Student: The target is the ATP synthase epsilon chain from Actinomycetes: MALTVQIVGPDRTLWSGDAASVSVPAADGVLGILPGRQPVLAVLRPGKVTISQSGGASESVDIQGGFVSFDDDDVMIVVDEQDERRADNAEAAVEH

The starting nanobody is: QVQLAESGGGLVQAGGSLRLSCAASGRILDFFFMGWFRQAPGKERDFVAGIVIDSDKTYYADSVKGRFTITRDNYKNTLYLQMDSLKPEDTAVYYCKGIKASEGGITPTSVWGQGTLVTVSS

Backbone model:
Amino acid sequence: MALTVQIVGPDRTLWSGDAASVSVPAADGVLGILPGRQPVLAVLRPGKVTISQSGGASESVDIQGGFVSFDDDDVMIVVDEQDERRADNAEAAVEH
Amino acid sequence: QVQLAESGGGLVQAGGSLRLSCAASGRILDFFFMGWFRQAPGKERDFVAGIVIDSDKTYYADSVKGRFTITRDNYKNTLYLQMDSLKPEDTAVYYCKGIKASEGGITPTSVWGQGTLVTVSS
């Protein structure tokens, strides 16, 4: 019922967690990804990745480009560089 | 229908090193991305390191950056993970993953290996 999402940059993980949906800036326009949707592999242009949580929260990560792979409710977004100087305002869940 | 097979896991003391190999049954140049993931007992499978095949750009999780190095050999069709300064928290089953377009061309196919166990003792 949820996506497993990882957004990775060269030096660190930019975002990781579960999400209800993800929206990405694909070359042909904004692409929405939901659980159980058709697999997609797409090149990304500069723009925002928007992550919507099961609990209603929404987060964005600015990217300069990269690609997205979605298969088996697993979203993997690989980006070349991090543009957002602090994109972790919603603190990473540091649990035990 | 490319298959991936990991090897090189084992028992090692903290501070030690291991090198994992992921042999592909086909050309690794056909992937967009290859990478290593690990799963510790009772935990989710986490990203460790990856490489974008076309550009040779490398990617590392925070927890392994500076200690692990991902490389590849296109002639042997093998992905490597050099693991140095190993810690007990690195204990996990390590999986190799490749992402390529399916036969017929437009959808991704994730290809996983069977995993190799790394145990780091203190």
């Amino acid at each position: 019922m949820a996506l497993t999402v990882q957004i990775v940059g060269p030096d660190r993980t930019l975002w990781s967690g579960d999400a209800a949906s993800v929206s990405v800036p694909a070359a042909d326009g904004v692409l929405g990804i939901l659980p159980g949707r058709q697999p997609v592999l797409a090149v990304l242009r500069p723009g925002k990745v928007t992550i919507s949580q099961s609990g209603g929260a929404s987060e964005s990560v600015d990217i300069q480009g990269g690609f997205v792979s979605f298969d088996d409710d697993d979203v993997m977004i690989v980006v070349d560089e991090q543009d957002e100087r602090r994109a972790d305002n919603a603190e990473a869940a540091v649990e035990h | 229908q490319v298959q991936l097979a990991e090897s090189g896991g084992g028992l090692v003391q903290a501070g030690g090193s291991l090198r994992l190999s992921c042999a592909a049954s086909g050309r690794i140049l056909d992937f967009f991305f290859m990478g290593w993931f690990r799963q510790a007992p009772g935990k989710e499978r986490d990203f460790v390191a990856g490489i974008v095949i076309d550009s040779d750009k490398t990617y590392y999780a925070d927890s392994v950056k500076g200690r692990f190095t991902i490389t590849r050999d296109n002639y042997k069709n093998t992905l490597y993970l050099q693991m140095d300064s190993l810690k007990p928290e690195d204990t996990a089953v390590y999986y190799c993953k490749g992402i390529k377009a399916s036969e017929g061309g437009i959808t991704p196919t994730s290809v996983w290996g069977q995993g190799t166990l790394v145990t780091v003792s203190s």

Tutor: Every structure and change in binding discussed here is a prediction, not a measurement.

Student: Numbering sequentially along each chain, the first trial makes K57Y in the binder's CDR2 and P108H in CDR3. How does it fare?

Tutor: It ranks worse, so the starting design remains the baseline. Position 57 only grazes target D80 with either side chain. H108 keeps proline's contacts with target P39, V40 and L41 and adds a hydrogen bond to the L41 backbone, so the contacts don't explain the decline.

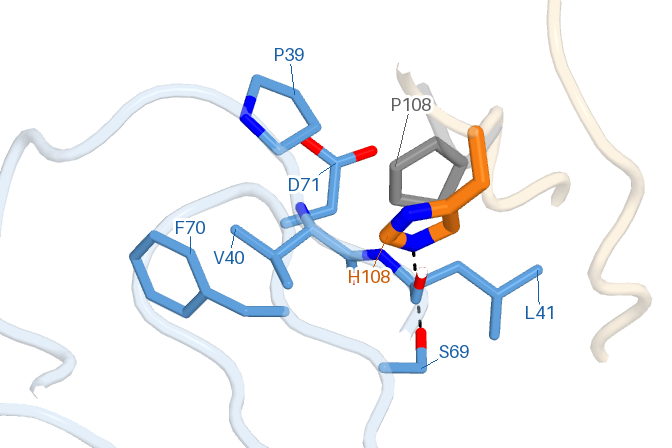
P108H beside target P39, V40 and L41, with the old side chain gray, the new one orange and target residues blue. Only one of the repeated predictions is pictured each time, with dashes for its possible hydrogen bonds; the text goes by what most predictions agree on, which may be fewer bonds.

Student: What about L29S and F32V, both in CDR1?

Tutor: That design ranks better and becomes the baseline. Position 29 has no lasting target contact before or after. F32 lies against target L41, whereas the smaller V32 meets target F67. Valine may fit this hydrophobic surface more easily, though either substitution could be responsible.

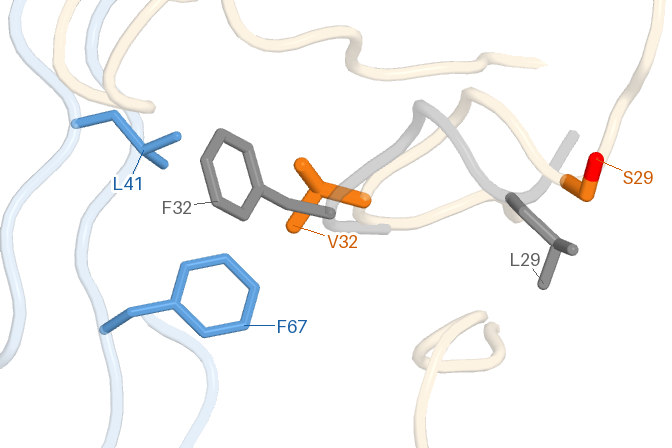
F32V and L29S, with target L41 and F67.

Student: And K57R with P108A and S110H?

Tutor: This is a better predicted binder, and all three carry forward. K57 hardly reaches target E81, while R57 rests against target D80 and hydrogen-bonds to its backbone. A108 trades target P39 and V40 for S69, keeping L41. In CDR3, S110 hydrogen-bonds to target D71; H110 retains a backbone bond there, adds a bond to S69, and lies against S69, F70, D71 and D74. A polar ring plausibly suits that partly acidic patch, but the credit can't be divided.

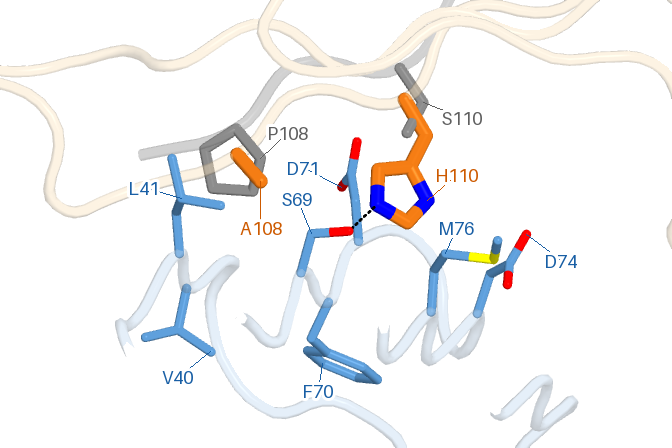
P108A and S110H, with target L41, S69, F70, D71 and D74.

Student: How do Y59A in CDR2 and T107V in CDR3 do?

Tutor: They rank far worse, with no reliable binding arrangement predicted. In the baseline, Y59 covers target V8, G9, P10, V78 and V79 and hydrogen-bonds to the V79 backbone, while T107 touches target P39. Valine is about threonine's size, so losing the tyrosine ring is the likelier cause.

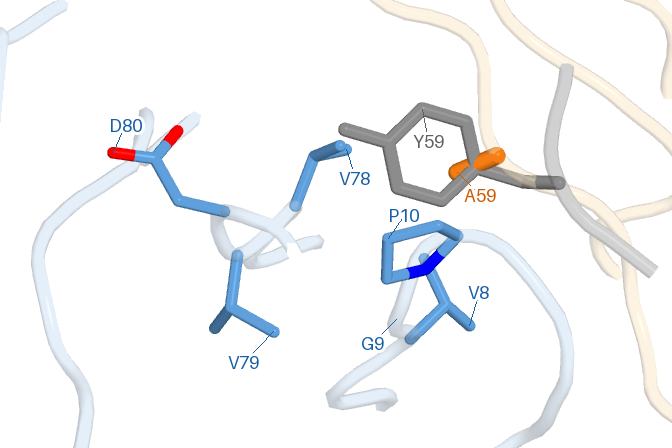
Y59A, with target V8, G9, P10, V78 and V79.

Student: What happens with F33N in CDR1 and H110M?

Tutor: The pair is predicted to be very harmful, and the binder's placement becomes uncertain. F33 sits on the target's hydrophobic F67, M76 and V78, probably a poor home for asparagine. Methionine, meanwhile, cannot reproduce histidine's side-chain hydrogen bonding.

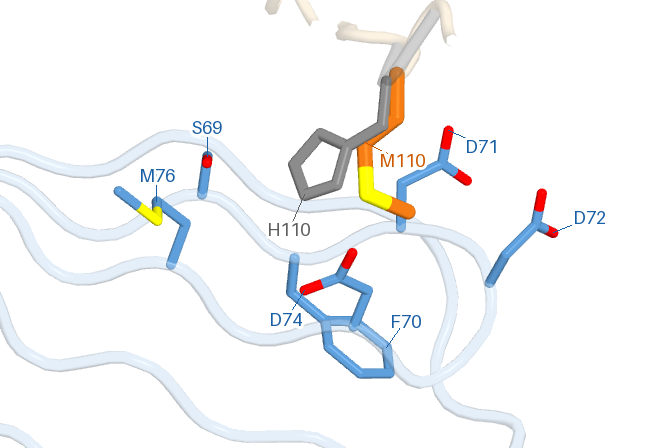
H110M laid onto the baseline's pose, with target S69, F70, D71 and D74.

Student: Suppose CDR3 takes I99V and A108T?

Tutor: The result is a much poorer predicted binder. I99 contacts target S69 and M76, but the shorter V99 meets L41 instead. T108 keeps L41 and exchanges S69 for V40. Framework R45 also loses its backbone hydrogen bond to target Q6, suggesting that the binder shifts.

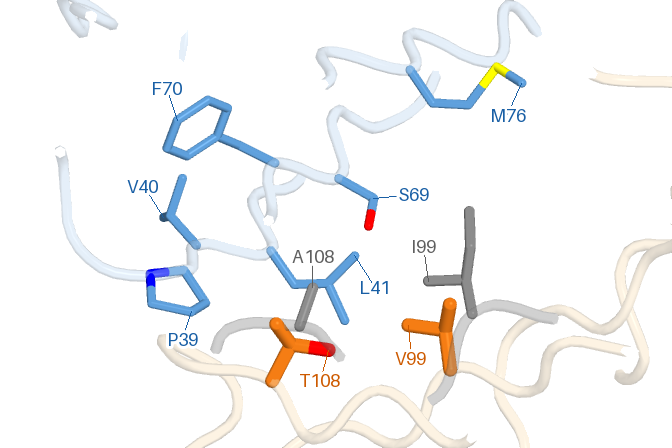
I99V and A108T, with target V40, L41, S69 and M76.

Student: What of F33L, Y59H and G105N?

Tutor: Together they rank far worse, and no dependable complex emerges. Leucine stays hydrophobic but lacks F33's flat ring, and histidine is smaller and more polar than Y59. G105 in CDR3 merely brushes target L41, though glycine may help the loop bend. Any of these could matter.

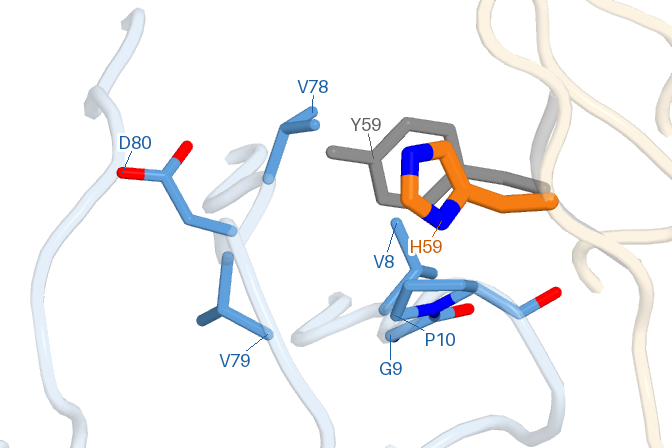
Y59H laid onto the baseline's pose, with target V8, P10, V78 and V79.

Student: And F33W, I99T and T109H?

Tutor: These are predicted to be strongly harmful, leaving the new contacts unresolved. Tryptophan may crowd F33's site, and threonine puts a hydroxyl where I99 meets target M76. T109 in CDR3 has only marginal contact with target D71.

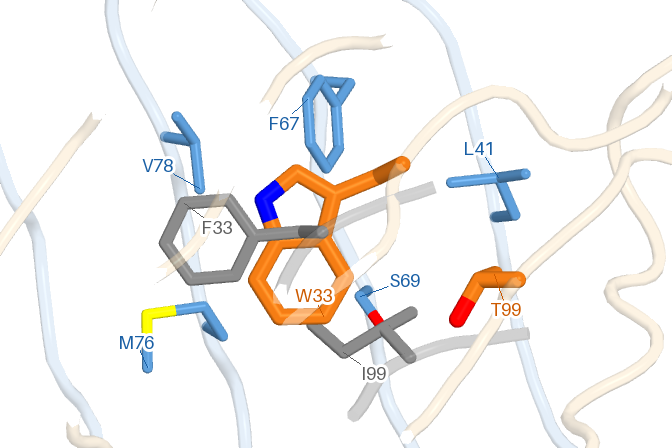
F33W and I99T, with target F67, S69, M76 and V78.

Student: How does F33W do alongside V32Y and Y59F?

Tutor: The design ranks far worse. W33 still reaches target F67, M76 and V78, but Y32 leaves F67 for L41, where the original phenylalanine sits. F59 retains most of tyrosine's packing yet, lacking the hydroxyl, loses the hydrogen bond to target V79. Aromatic character alone seems insufficient across these positions.

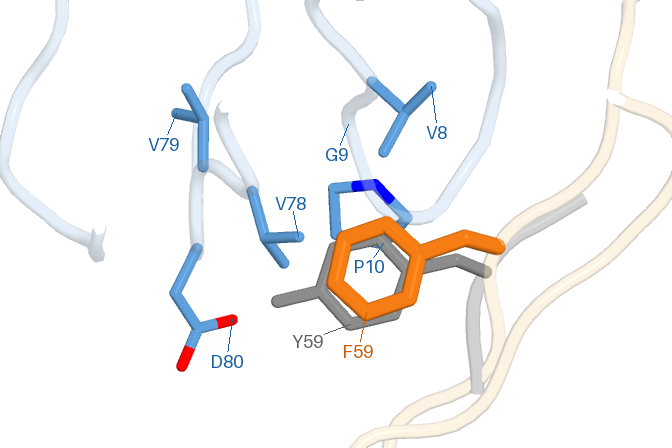
Y59F, with target V8, G9, P10, V78 and V79.

Student: What about D54R in CDR2 and I106A in CDR3?

Tutor: They are predicted to be helpful and join the baseline. D54 has no stable partner, whereas the long R54 hydrogen-bonds to the backbone of helical target A92 and lies against H96. Position 106 keeps its backbone-to-backbone bond with target L41, and binder H110 gains a bond to target D74. Arginine's reach is a plausible explanation, though it isn't isolated.

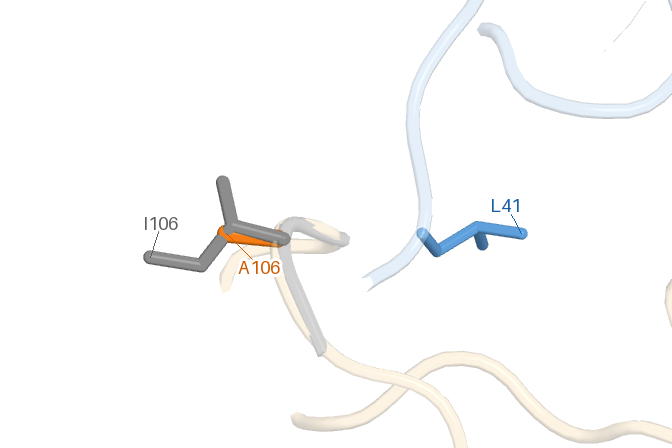
I106A beside target L41, with the earlier binder laid onto the new pose.

Student: Then A106L with T107V?

Tutor: They are predicted to be harmless, ranking about the same, so the baseline stays. L106 makes the same backbone bond to target L41, which apparently tolerates different side chains. V107 swaps threonine's packing against target P39 for glancing contact with P39, V40 and L41.

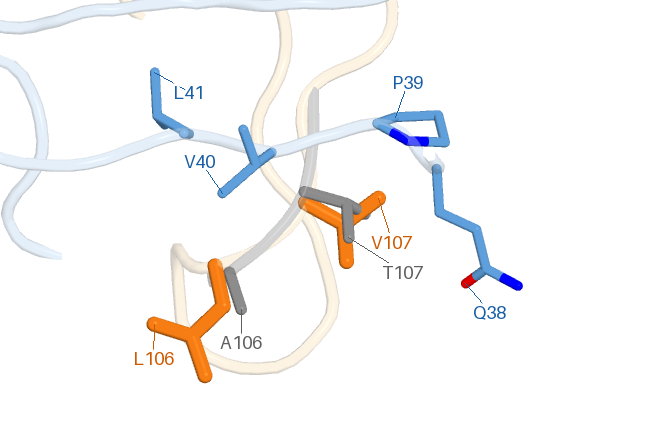
A106L and T107V, with target P39, V40 and L41.

Student: How do R54H and A108T compare?

Tutor: They make a far poorer predicted binder. H54 loses hold of target A92 and H96. A108 only skims the target in this baseline, while T108 presses against V40, L41 and S69 and hydrogen-bonds to S69. Binder R45 again loses its bond to target Q6, as in the other A108T design, so extra bulk at 108 may displace the binder.

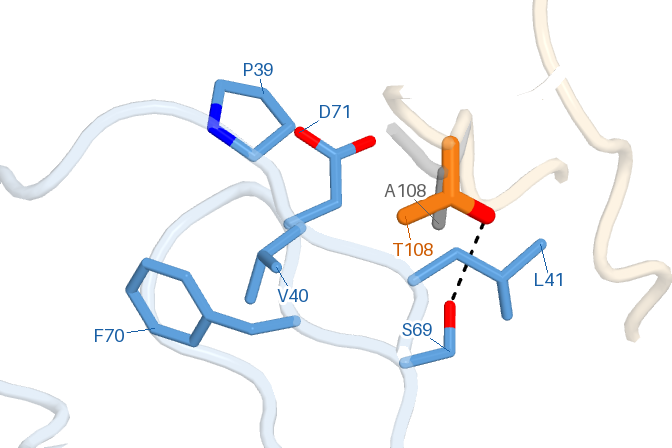
A108T, with target V40, L41 and S69.

Student: And R54K with T107D?

Tutor: That ranks far worse. K54 preserves the positive charge but finds no steady contact, hinting that arginine's broad hydrogen-bonding tip matters. D107 only grazes target Q38 and P39, and its charge may be unwelcome beside that proline.

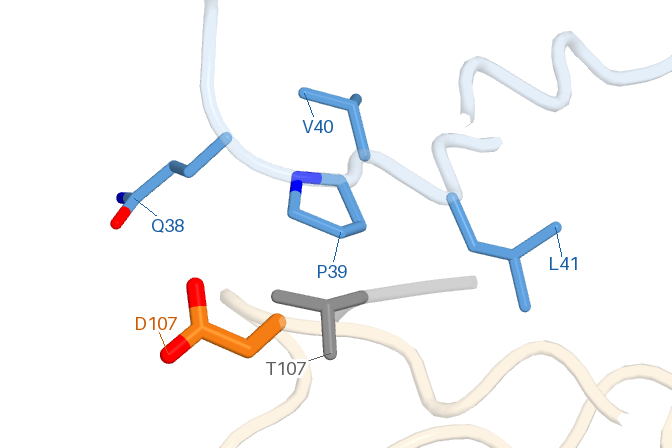
T107D, with target Q38 and P39.

Student: What do R54D and H110S do?

Tutor: Restoring these starting residues is predicted to be very harmful. D54 gives up target A92 and H96. S110 still contacts target D71 but loses S69, F70 and D74, and framework F37 leaves target Q6. This supports keeping R54 and H110 without separating their contributions.

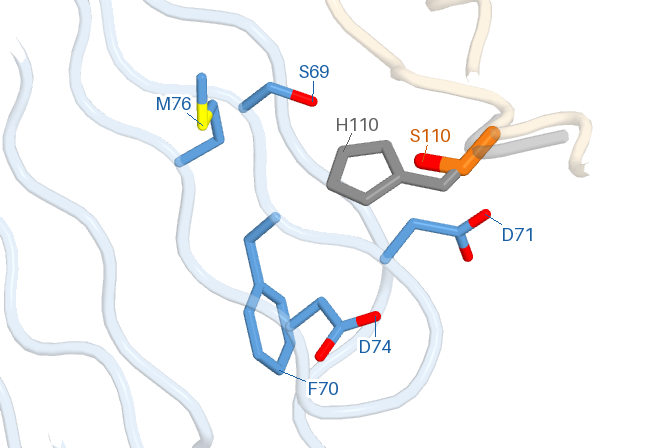
H110S, with target S69, F70, D71 and D74.

Student: What about F33Y, K97R in CDR3, and T107V?

Tutor: The design ranks far worse. Y33 keeps target F67, M76 and V78, R97 keeps the salt bridge to target D74, and V107 still meets P39. Binder H110 loses its bond to D74, but the contacts explain little of so large a drop. Since T107V appears in a harmless pair, suspicion falls on the new hydroxyl amid hydrophobic residues or the bulkier arginine.

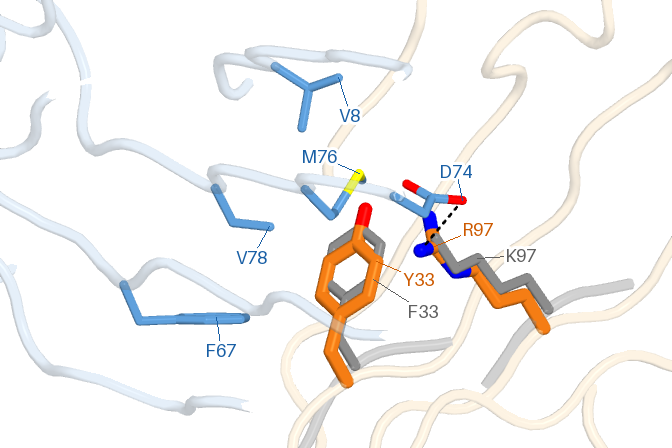
F33Y and K97R, with target F67, D74, M76 and V78.

Student: And F33S with R57E?

Tutor: This is a much poorer predicted binder, with no trustworthy placement. Serine removes the ring from the hydrophobic patch. In the baseline, R57 forms a salt bridge with target D80 and touches N89, so glutamate would probably be repelled there.

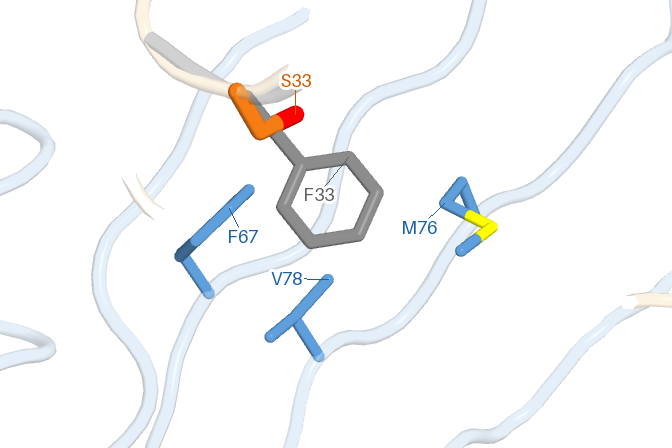
F33S laid onto the baseline's pose, with target F67, M76 and V78.

Student: Which design is best overall?

Tutor: The one carrying L29S, F32V, D54R, K57R, I106A, P108A and S110H. It ranks far better than the start, and its interface is predicted with confidence.

Its sequence is: QVQLAESGGGLVQAGGSLRLSCAASGRISDFVFMGWFRQAPGKERDFVAGIVIRSDRTYYADSVKGRFTITRDNYKNTLYLQMDSLKPEDTAVYYCKGIKASEGGATATHVWGQGTLVTVSS

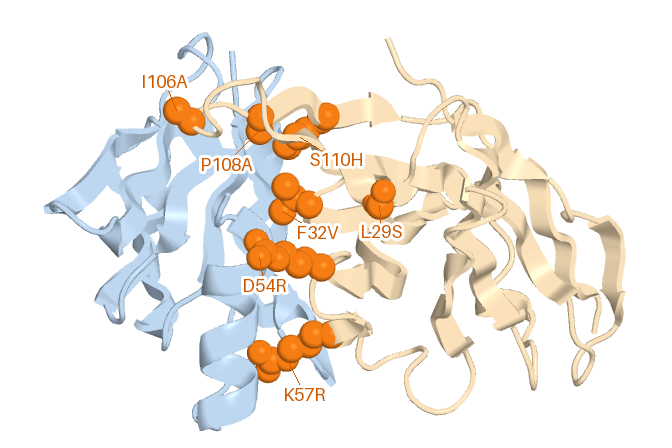
The final complex, with the target pale blue, the binder pale orange and side chains that differ from the start as orange spheres.

Student: So what does this target want from a binder?

Tutor: The predictions favor hydrophobic cover for its strands: binder F33 on target F67, M76 and V78, supported by V32, I99 and framework F37 and F47. Binder Y59 adds a ring over target V8 to P10 and a hydrogen bond to V79.

Around that core, they favor positive side chains facing acidic ones, with binder R57 at target D80, K65 at D11 and K97 at D74. Binder H110 supplies a polar ring across target S69 to D74, and R54 reaches A92 and H96. Position 106 works through its backbone and appears tolerant, while 108 seems best kept small.

They argue against replacing F33, Y59, I99, R54 or H110, even with close relatives, and against negative charge at 57 or 107. Every trial combines substitutions, so these position-by-position preferences remain inferences.